The starting design is a 118-residue nanobody that sits against helices of its target, an Hpt domain-containing protein from Micrococcaceae. All structures and binding outcomes here come from computational prediction, not from measurement.

Target: MPEEALFDPQIIHTLAANLGNKALAYRFLSDYLDLLPRRKSRIIDALGDRDPEVAMDAILSLKITSAMVGAQDAENRCRILQSLVTQGNLGTAALEATALGNSIDALAADAQQILTFHDLLSPGGG

Starting nanobody: QVQLQESGGGLVQAGGSLRLSCAASGTDESPKLMGWYRQAPGKERELVAGILLDVLTIYADSVKSRFTISRDNAKNTVYLQMNSLKPEDTAVYYCAADLLKGDGLDYWGQGTQVTVSS

Structure prediction before any mutation:
């Protein structure tokens, strides 16, 4: 499977339909993307500190917000991380957290193009 | 500091119903995302239901059609109506809230026990 299939451009259309409001969908996507670096860092730092309770909290927070926005790859990677932490396999979890970080960076780049295009079409922005 | 206060847990027979409540305090803003998680002994904590604003809901497949999440924005309170309860629903249920801003911190309740006997 190509690694570049991390963000489906249809996500924003589906989210807008589910929320009944296109502006809310773009705002939620923007809020989600703005928090990704901190959510990623919380996971990586907690695993590095060997703190499975904080790691689990951070993983679950990213998992539900990814599910809500429709970022399926990020959600799936969080599910894998959750399982590894539950098993006590923190070493493998730390490796998977690095892979999640790379996936998140790719997702953010793709999603930012969607937000930039929307910004160009919005009133006042030209 | 957001504080979450849960209520409504208890012991119920299979087929019965319970309604959980979670009131958020310590913030002027309603948390944008609220939800319920559960954890049974020896199992992973799993999402049961989530609600974004008061519009978009998601549910675990195992509870769809039986559980309903809702919220009262005026009271910063989220509810979980649990119908047709099964012994498999026995768990500690945790309320969670996310402001979707700032440091990305989540807030959790202390948990409330739900026990479904046959």
């Amino acid at each position: 499977m190509p690694e570049e299939a991390l963000f489906d451009p249809q996500i924003i259309h589906t989210l807008a339909a589910n929320l009944g409001n296109k502006a809310l969908a773009y705002r939620f996507l923007s809020d989600y993307l703005d928090l990704l670096p901190r959510r990623k860092s919380r996971i990586i730092d907690a695993l590095g500190d060997r703190d499975p309770e904080v790691a689990m909290d951070a993983i679950l927070s990213l998992k539900i917000t990814s599910a809500m926005v429709g970022a399926q790859d990020a959600e799936n990677r969080c599910r894998i991380l959750q399982s590894l932490v539950t098993q006590g396999n923190l070493g493998t979890a730390a490796l998977e957290a690095t892979a999640l970080g790379n996936s998140i960076d790719a997702l953010a780049a793709d999603a930012q193009q969607i937000l930039t295009f929307h910004d160009l079409l919005s009133p006042g922005g030209g | 500091q957001v504080q979450l206060q849960e209520s409504g847990g208890g012991l119920v027979q299979a087929g019965g119903s319970l309604r959980l409540s979670c009131a958020a305090s310590g913030t002027d803003e309603s948390p944008k995302l609220m939800g319920w998680y559960r954890q049974a002994p020896g199992k992973e904590r799993e999402l049961v239901a989530g609600i974004l604003l008061d519009v978009l809901t998601i549910y675990a497949d195992s509870v769809k059609s039986r559980f309903t999440i809702s919220r009262d924005n005026a009271k910063n309170t989220v509810y979980l109506q649990m119908n047709s309860l099964k012994p498999e629903d026995t768990a500690v249920y945790y309320c969670a809230a996310d402001l979707l801003k700032g440091d990305g911190l989540d807030y959790w309740g202390q948990g409330t026990q739900v026990t479904v006997s046959s």

Numbering is sequential along each chain, without antibody conventions. The binder's CDR1 and CDR2 cover a largely hydrophobic target patch that includes Leu19, Phe28, Ile64 and Met68. CDR3 reaches the target's Leu35, Arg38, Arg39 and Arg42, while the framework rests on its Leu60. Each mutant is compared with the parent, the best design so far, and every swap is in the binder.

## Mutant 1: positions 55 and 104

With Val55→Ile in CDR2 and Gly104→Tyr in CDR3, predicted affinity falls. Ile55 packs on the target's Leu19 just as valine does. Tyr104 lies against the target's Arg42 but lacks glycine's backbone hydrogen bond to it, possibly a poor trade.

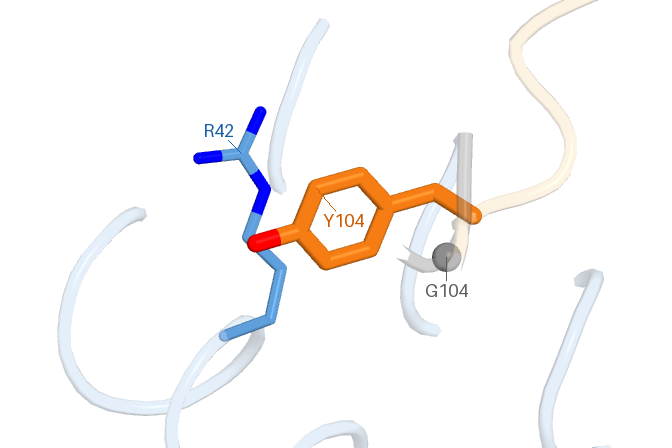
Gly104→Tyr beside Arg42, with the parent laid onto the new pose, the old residue gray, the new one orange and the target blue. Here and below, any dashes link polar atoms that lie close in one sampled model; the text follows the consensus of the predictions, so the two can differ.

## Mutant 2: positions 33 and 101

Leu33→Thr in CDR1 and Lys101→Trp in CDR3 are predicted to impair binding severely, and no reliable pose emerges. The parent's Leu33 packs on the target's Ile64 and Met68, whereas Lys101 only grazes its Leu35. Small, polar threonine may cover that hydrophobic pair poorly, though the bulky tryptophan could also matter.

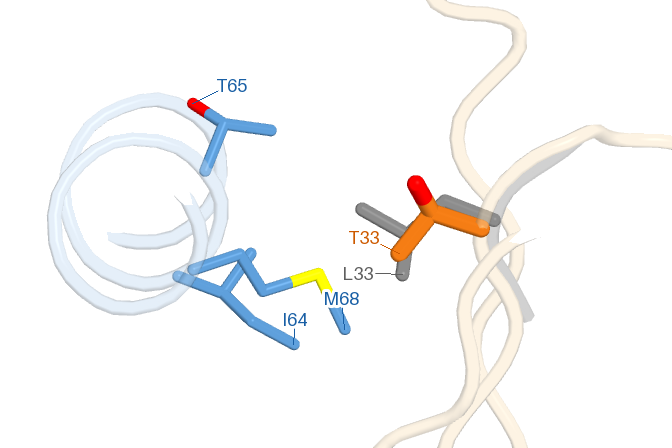
Leu33→Thr with the target's Ile64, Thr65 and Met68.

## Mutant 3: positions 33 and 104

Predicted affinity drops sharply with Leu33→Gly and Gly104→Pro, again without a dependable pose. Glycine leaves no side chain to meet the target's Ile64 and Met68. Proline restricts a backbone that, in the parent, hydrogen-bonds to the target's Arg42. Either could be costly.

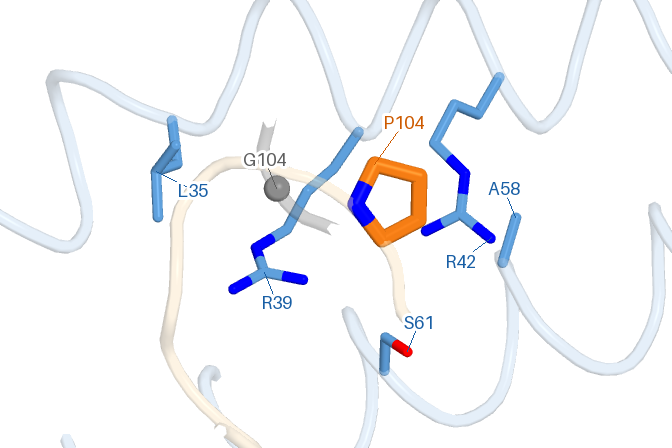
Gly104→Pro, laid onto the parent's pose, near the target's Leu35, Arg39 and Arg42.

## Mutant 4: positions 33 and 51

Leu33→Glu with Ile51→Leu in CDR2 is expected to reduce affinity greatly, and the binder cannot be placed with confidence. Ile51 only brushes the target's Met68 in the parent. The likelier cause is glutamate, whose charge would be hard to bury against the target's Ile64 and Met68.

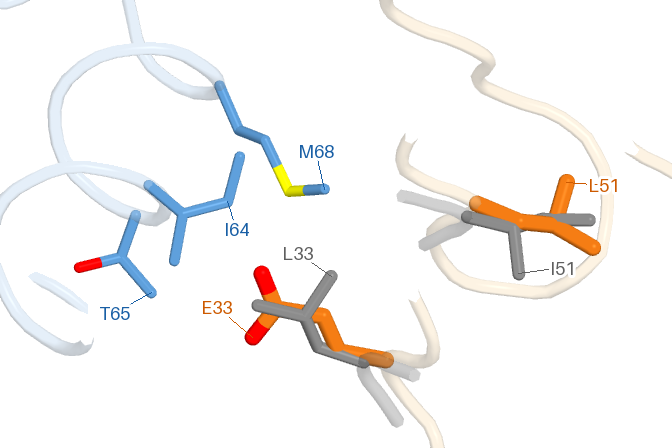
Leu33→Glu and Ile51→Leu with the target's Ile64, Thr65 and Met68.

## Mutant 5: positions 100 and 102

With Leu100→Met and Gly102→Pro, both in CDR3, predicted affinity rises. Flexible Met100 keeps leucine's contacts with the target's Phe28 and Leu35 and also reaches Asp31 and Tyr32. Pro102 retains the backbone hydrogen bond to the target's Arg38, adds packing on Leu35 and may stiffen the loop.

Nearby, the binder's Asp106 gains a salt bridge to the target's Arg42 as Gly104 loses its bond there. Both swaps carry forward into the new parent.

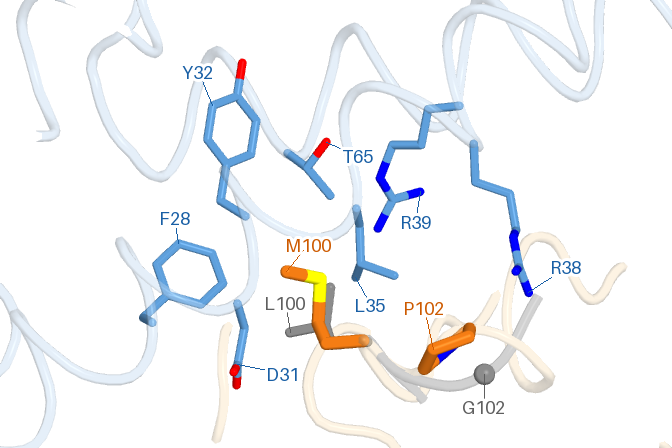
Leu100→Met and Gly102→Pro among target residues including Phe28, Tyr32, Leu35 and Arg38.

## Mutant 6: positions 33 and 55

Leu33→Tyr and Val55→Leu bring a large decrease in predicted affinity. Tyr33 still packs on the target's Ile64 and Met68, but Leu55 only skims Leu19, and the framework's Tyr37 loses hold of the target's Leu60. The larger side chains may shift how the binder sits.

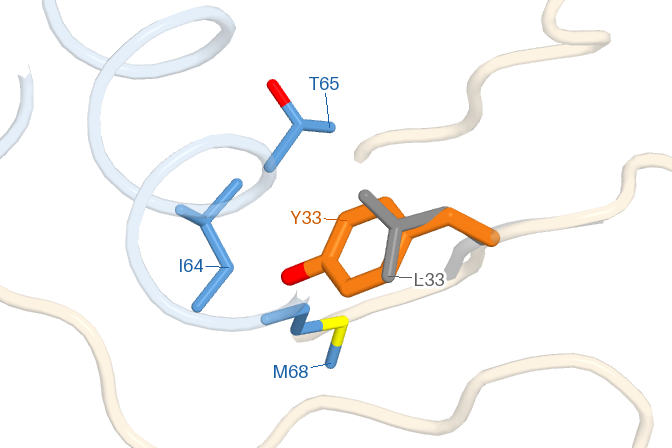
Leu33→Tyr against the target's Ile64, Thr65 and Met68.

## Mutant 7: positions 102 and 105

In CDR3, Pro102→Trp and Leu105→Met are predicted to impair binding badly. Trp102 hardly meets the target's Leu35 and lacks the backbone bond to Arg38. Met105 gives up leucine's packing on the target's Leu35 and Arg39. Hydrophobicity alone seems insufficient here without the matching shape.

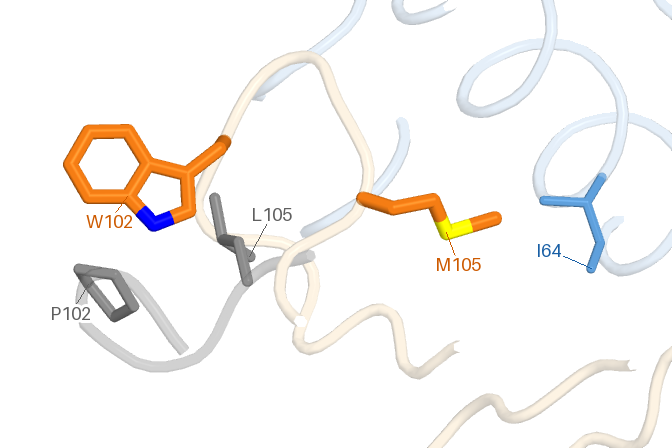
Pro102→Trp and Leu105→Met with the target's Ile64, the parent laid onto the new pose.

## Mutant 8: positions 50 and 53

Predicted affinity falls steeply with Gly50→Pro and Leu53→Ile in CDR2, leaving no trustworthy pose. Both original residues touch the target only lightly, so contacts do not explain this. Proline may distort the strand leading into the loop.

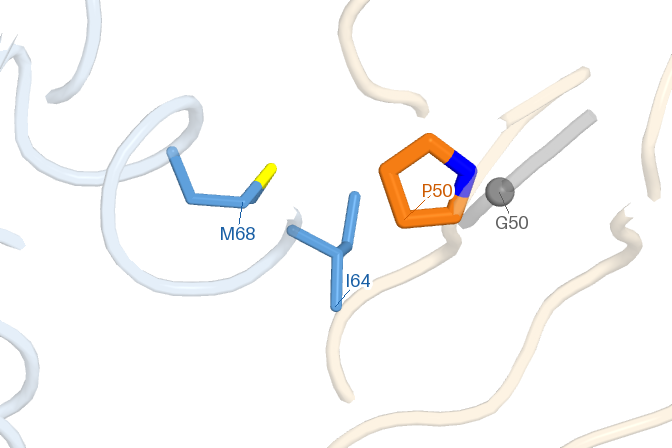
Gly50→Pro near the target's Ile64 and Met68.

## Mutant 9: positions 56 and 103

Leu56→Lys in CDR2 and Asp103→Ile in CDR3 are expected to reduce affinity substantially. Lys56 keeps the target's Met68 but exchanges Asn18 for Leu15, bringing a charge near hydrophobic surface, probably at a cost. Ile103 merely grazes the target's Arg38, where aspartate has no lasting contact, and the binder's Leu105 leaves the target's Arg39.

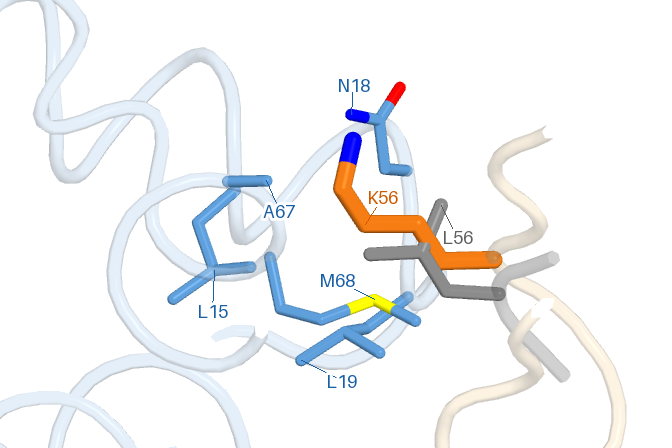
Leu56→Lys near the target's Leu15, Asn18, Leu19 and Met68.

## Mutant 10: positions 56 and 99

Leu56→Tyr together with Leu99→Tyr in CDR3 is predicted to improve binding. Tyr56 keeps the target's Asn18 and Met68 and adds Leu15, its broad, uncharged ring plausibly suiting this partly polar patch. Neither residue at 99 makes steady target contact, although an indirect effect is possible. The parent now carries both tyrosines.

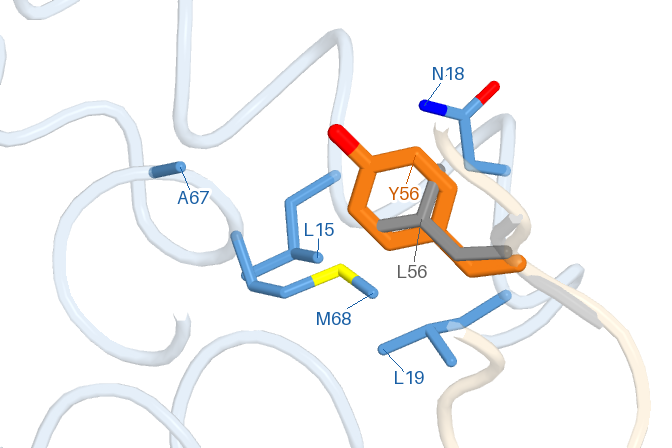
Leu56→Tyr near the target's Leu15, Asn18, Leu19 and Met68.

## Mutant 11: positions 55 and 98

With Val55→Phe and Asp98→Glu in CDR3, predicted affinity decreases drastically and the pose becomes uncertain. The parent's Asp98 forms a salt bridge with the target's Arg39, which longer glutamate may misalign despite keeping the charge. Phenylalanine may also be too large where valine meets the target's Leu19.

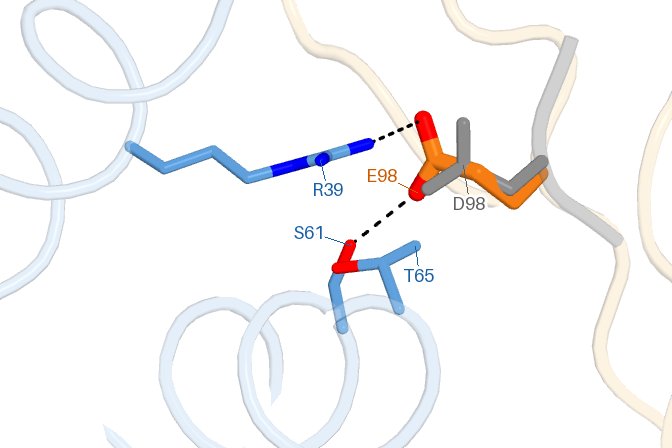
Asp98→Glu with the target's Arg39, Ser61 and Thr65.

## Mutant 12: positions 56 and 100

Tyr56→Leu and Met100→Phe are expected to reduce affinity. Restoring leucine forfeits the target's Leu15, while Phe100 exchanges the target's Tyr32 for Thr65. The binder's Pro102 and Leu105 also stop packing on the target's Leu35, suggesting that the rigid ring unsettles CDR3.

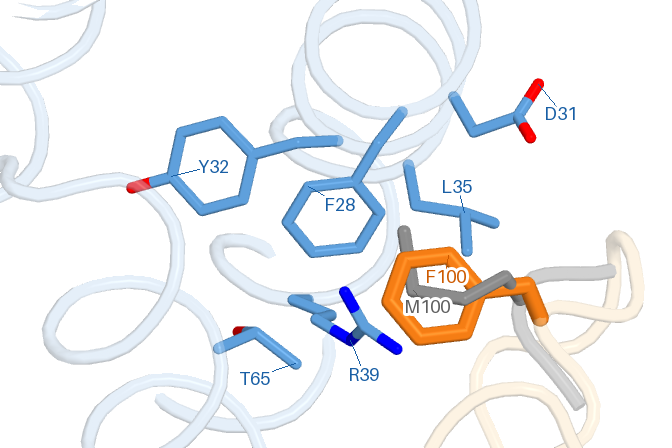
Met100→Phe among target residues including Phe28, Tyr32, Leu35 and Thr65.

## Mutant 13: positions 52 and 106

Predicted affinity plunges with Leu52→Asn in CDR2 and Asp106→Gln in CDR3. Polar Asn52 keeps the target's Met68 but loses Leu19 and Phe28. Neutral Gln106 stays on the target's Ser61 but cannot form the salt bridge to Arg42. Both losses may contribute.

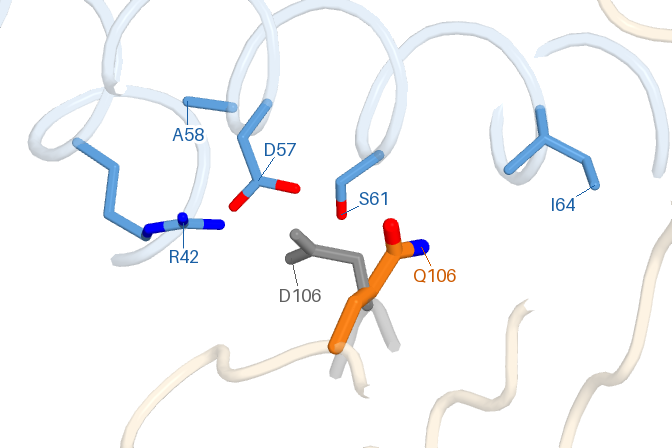
Asp106→Gln near the target's Arg42, Asp57 and Ser61.

## Mutant 14: positions 33 and 101

Leu33→Val and Lys101→Arg leave predicted affinity essentially unchanged, so the parent stays. Val33 holds the target's Ile64 and Met68 and trades Thr65 for Phe28. Arg101, like lysine, only brushes the target's Leu35. Unlike the other replacements at 33, valine preserves a purely aliphatic side chain, which may explain the tolerance.

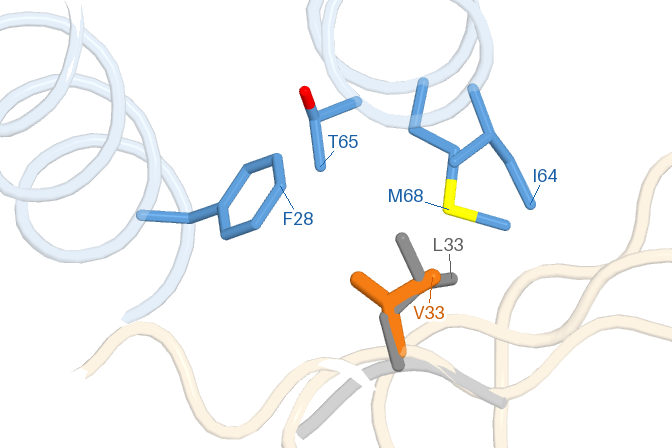
Leu33→Val with the target's Phe28, Ile64, Thr65 and Met68.

## Mutant 15: positions 58 and 103

Ile58→Phe in CDR2 with Asp103→Gln is expected to enhance affinity. The parent's Ile58 packs only on the target's Met68, while the wider ring also covers Ile64, a plausible source of the gain. Gln103 loses aspartate's faint touch on the target's Arg38, but neighboring Pro102 now packs there. Both swaps are kept.

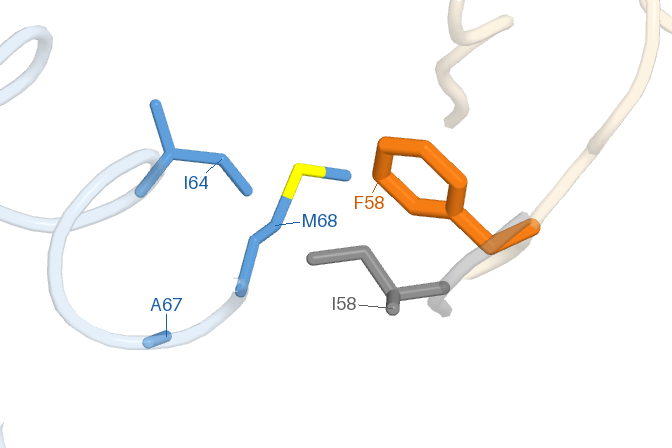
Ile58→Phe against the target's Ile64, Ala67 and Met68.

## The resulting design

Mutant 15 is the best overall, with a confidently modelled interface and much higher predicted affinity than the start. It carries Leu56→Tyr, Ile58→Phe, Leu99→Tyr, Leu100→Met, Gly102→Pro and Asp103→Gln.

Final nanobody: QVQLQESGGGLVQAGGSLRLSCAASGTDESPKLMGWYRQAPGKERELVAGILLDVYTFYADSVKSRFTISRDNAKNTVYLQMNSLKPEDTAVYYCAADYMKPQGLDYWGQGTQVTVSS

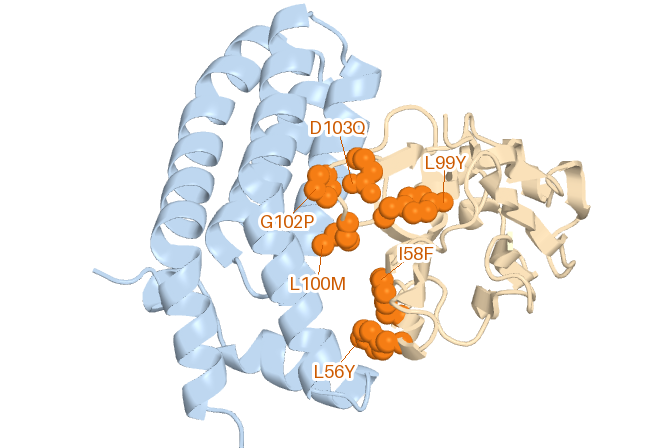
The final complex, with the target pale blue, the binder pale orange and side chains that differ from the start as orange spheres.

## What the target wants

Because swaps come in pairs, these preferences are inferences. Over the target's hydrophobic patch, the predictions favor binder leucine or valine at 33, leucine at 52, compact valine at 55, and the aromatics Tyr56 and Phe58. Around the target's Leu35, they favor flexible Met100 with Pro102 and Leu105. The binder's Asp98 and Asp106 pair with the target's Arg39 and Arg42, while untested framework residues Tyr37, Glu44, Arg45 and Trp108 complete the interface.

The predictions argue against polar, charged or aromatic residues at binder position 33, and against glycine there. They also discourage asparagine at 52, lysine at 56, extra bulk at 55, replacing Gly50 or Gly104, and altering either salt-bridging aspartate.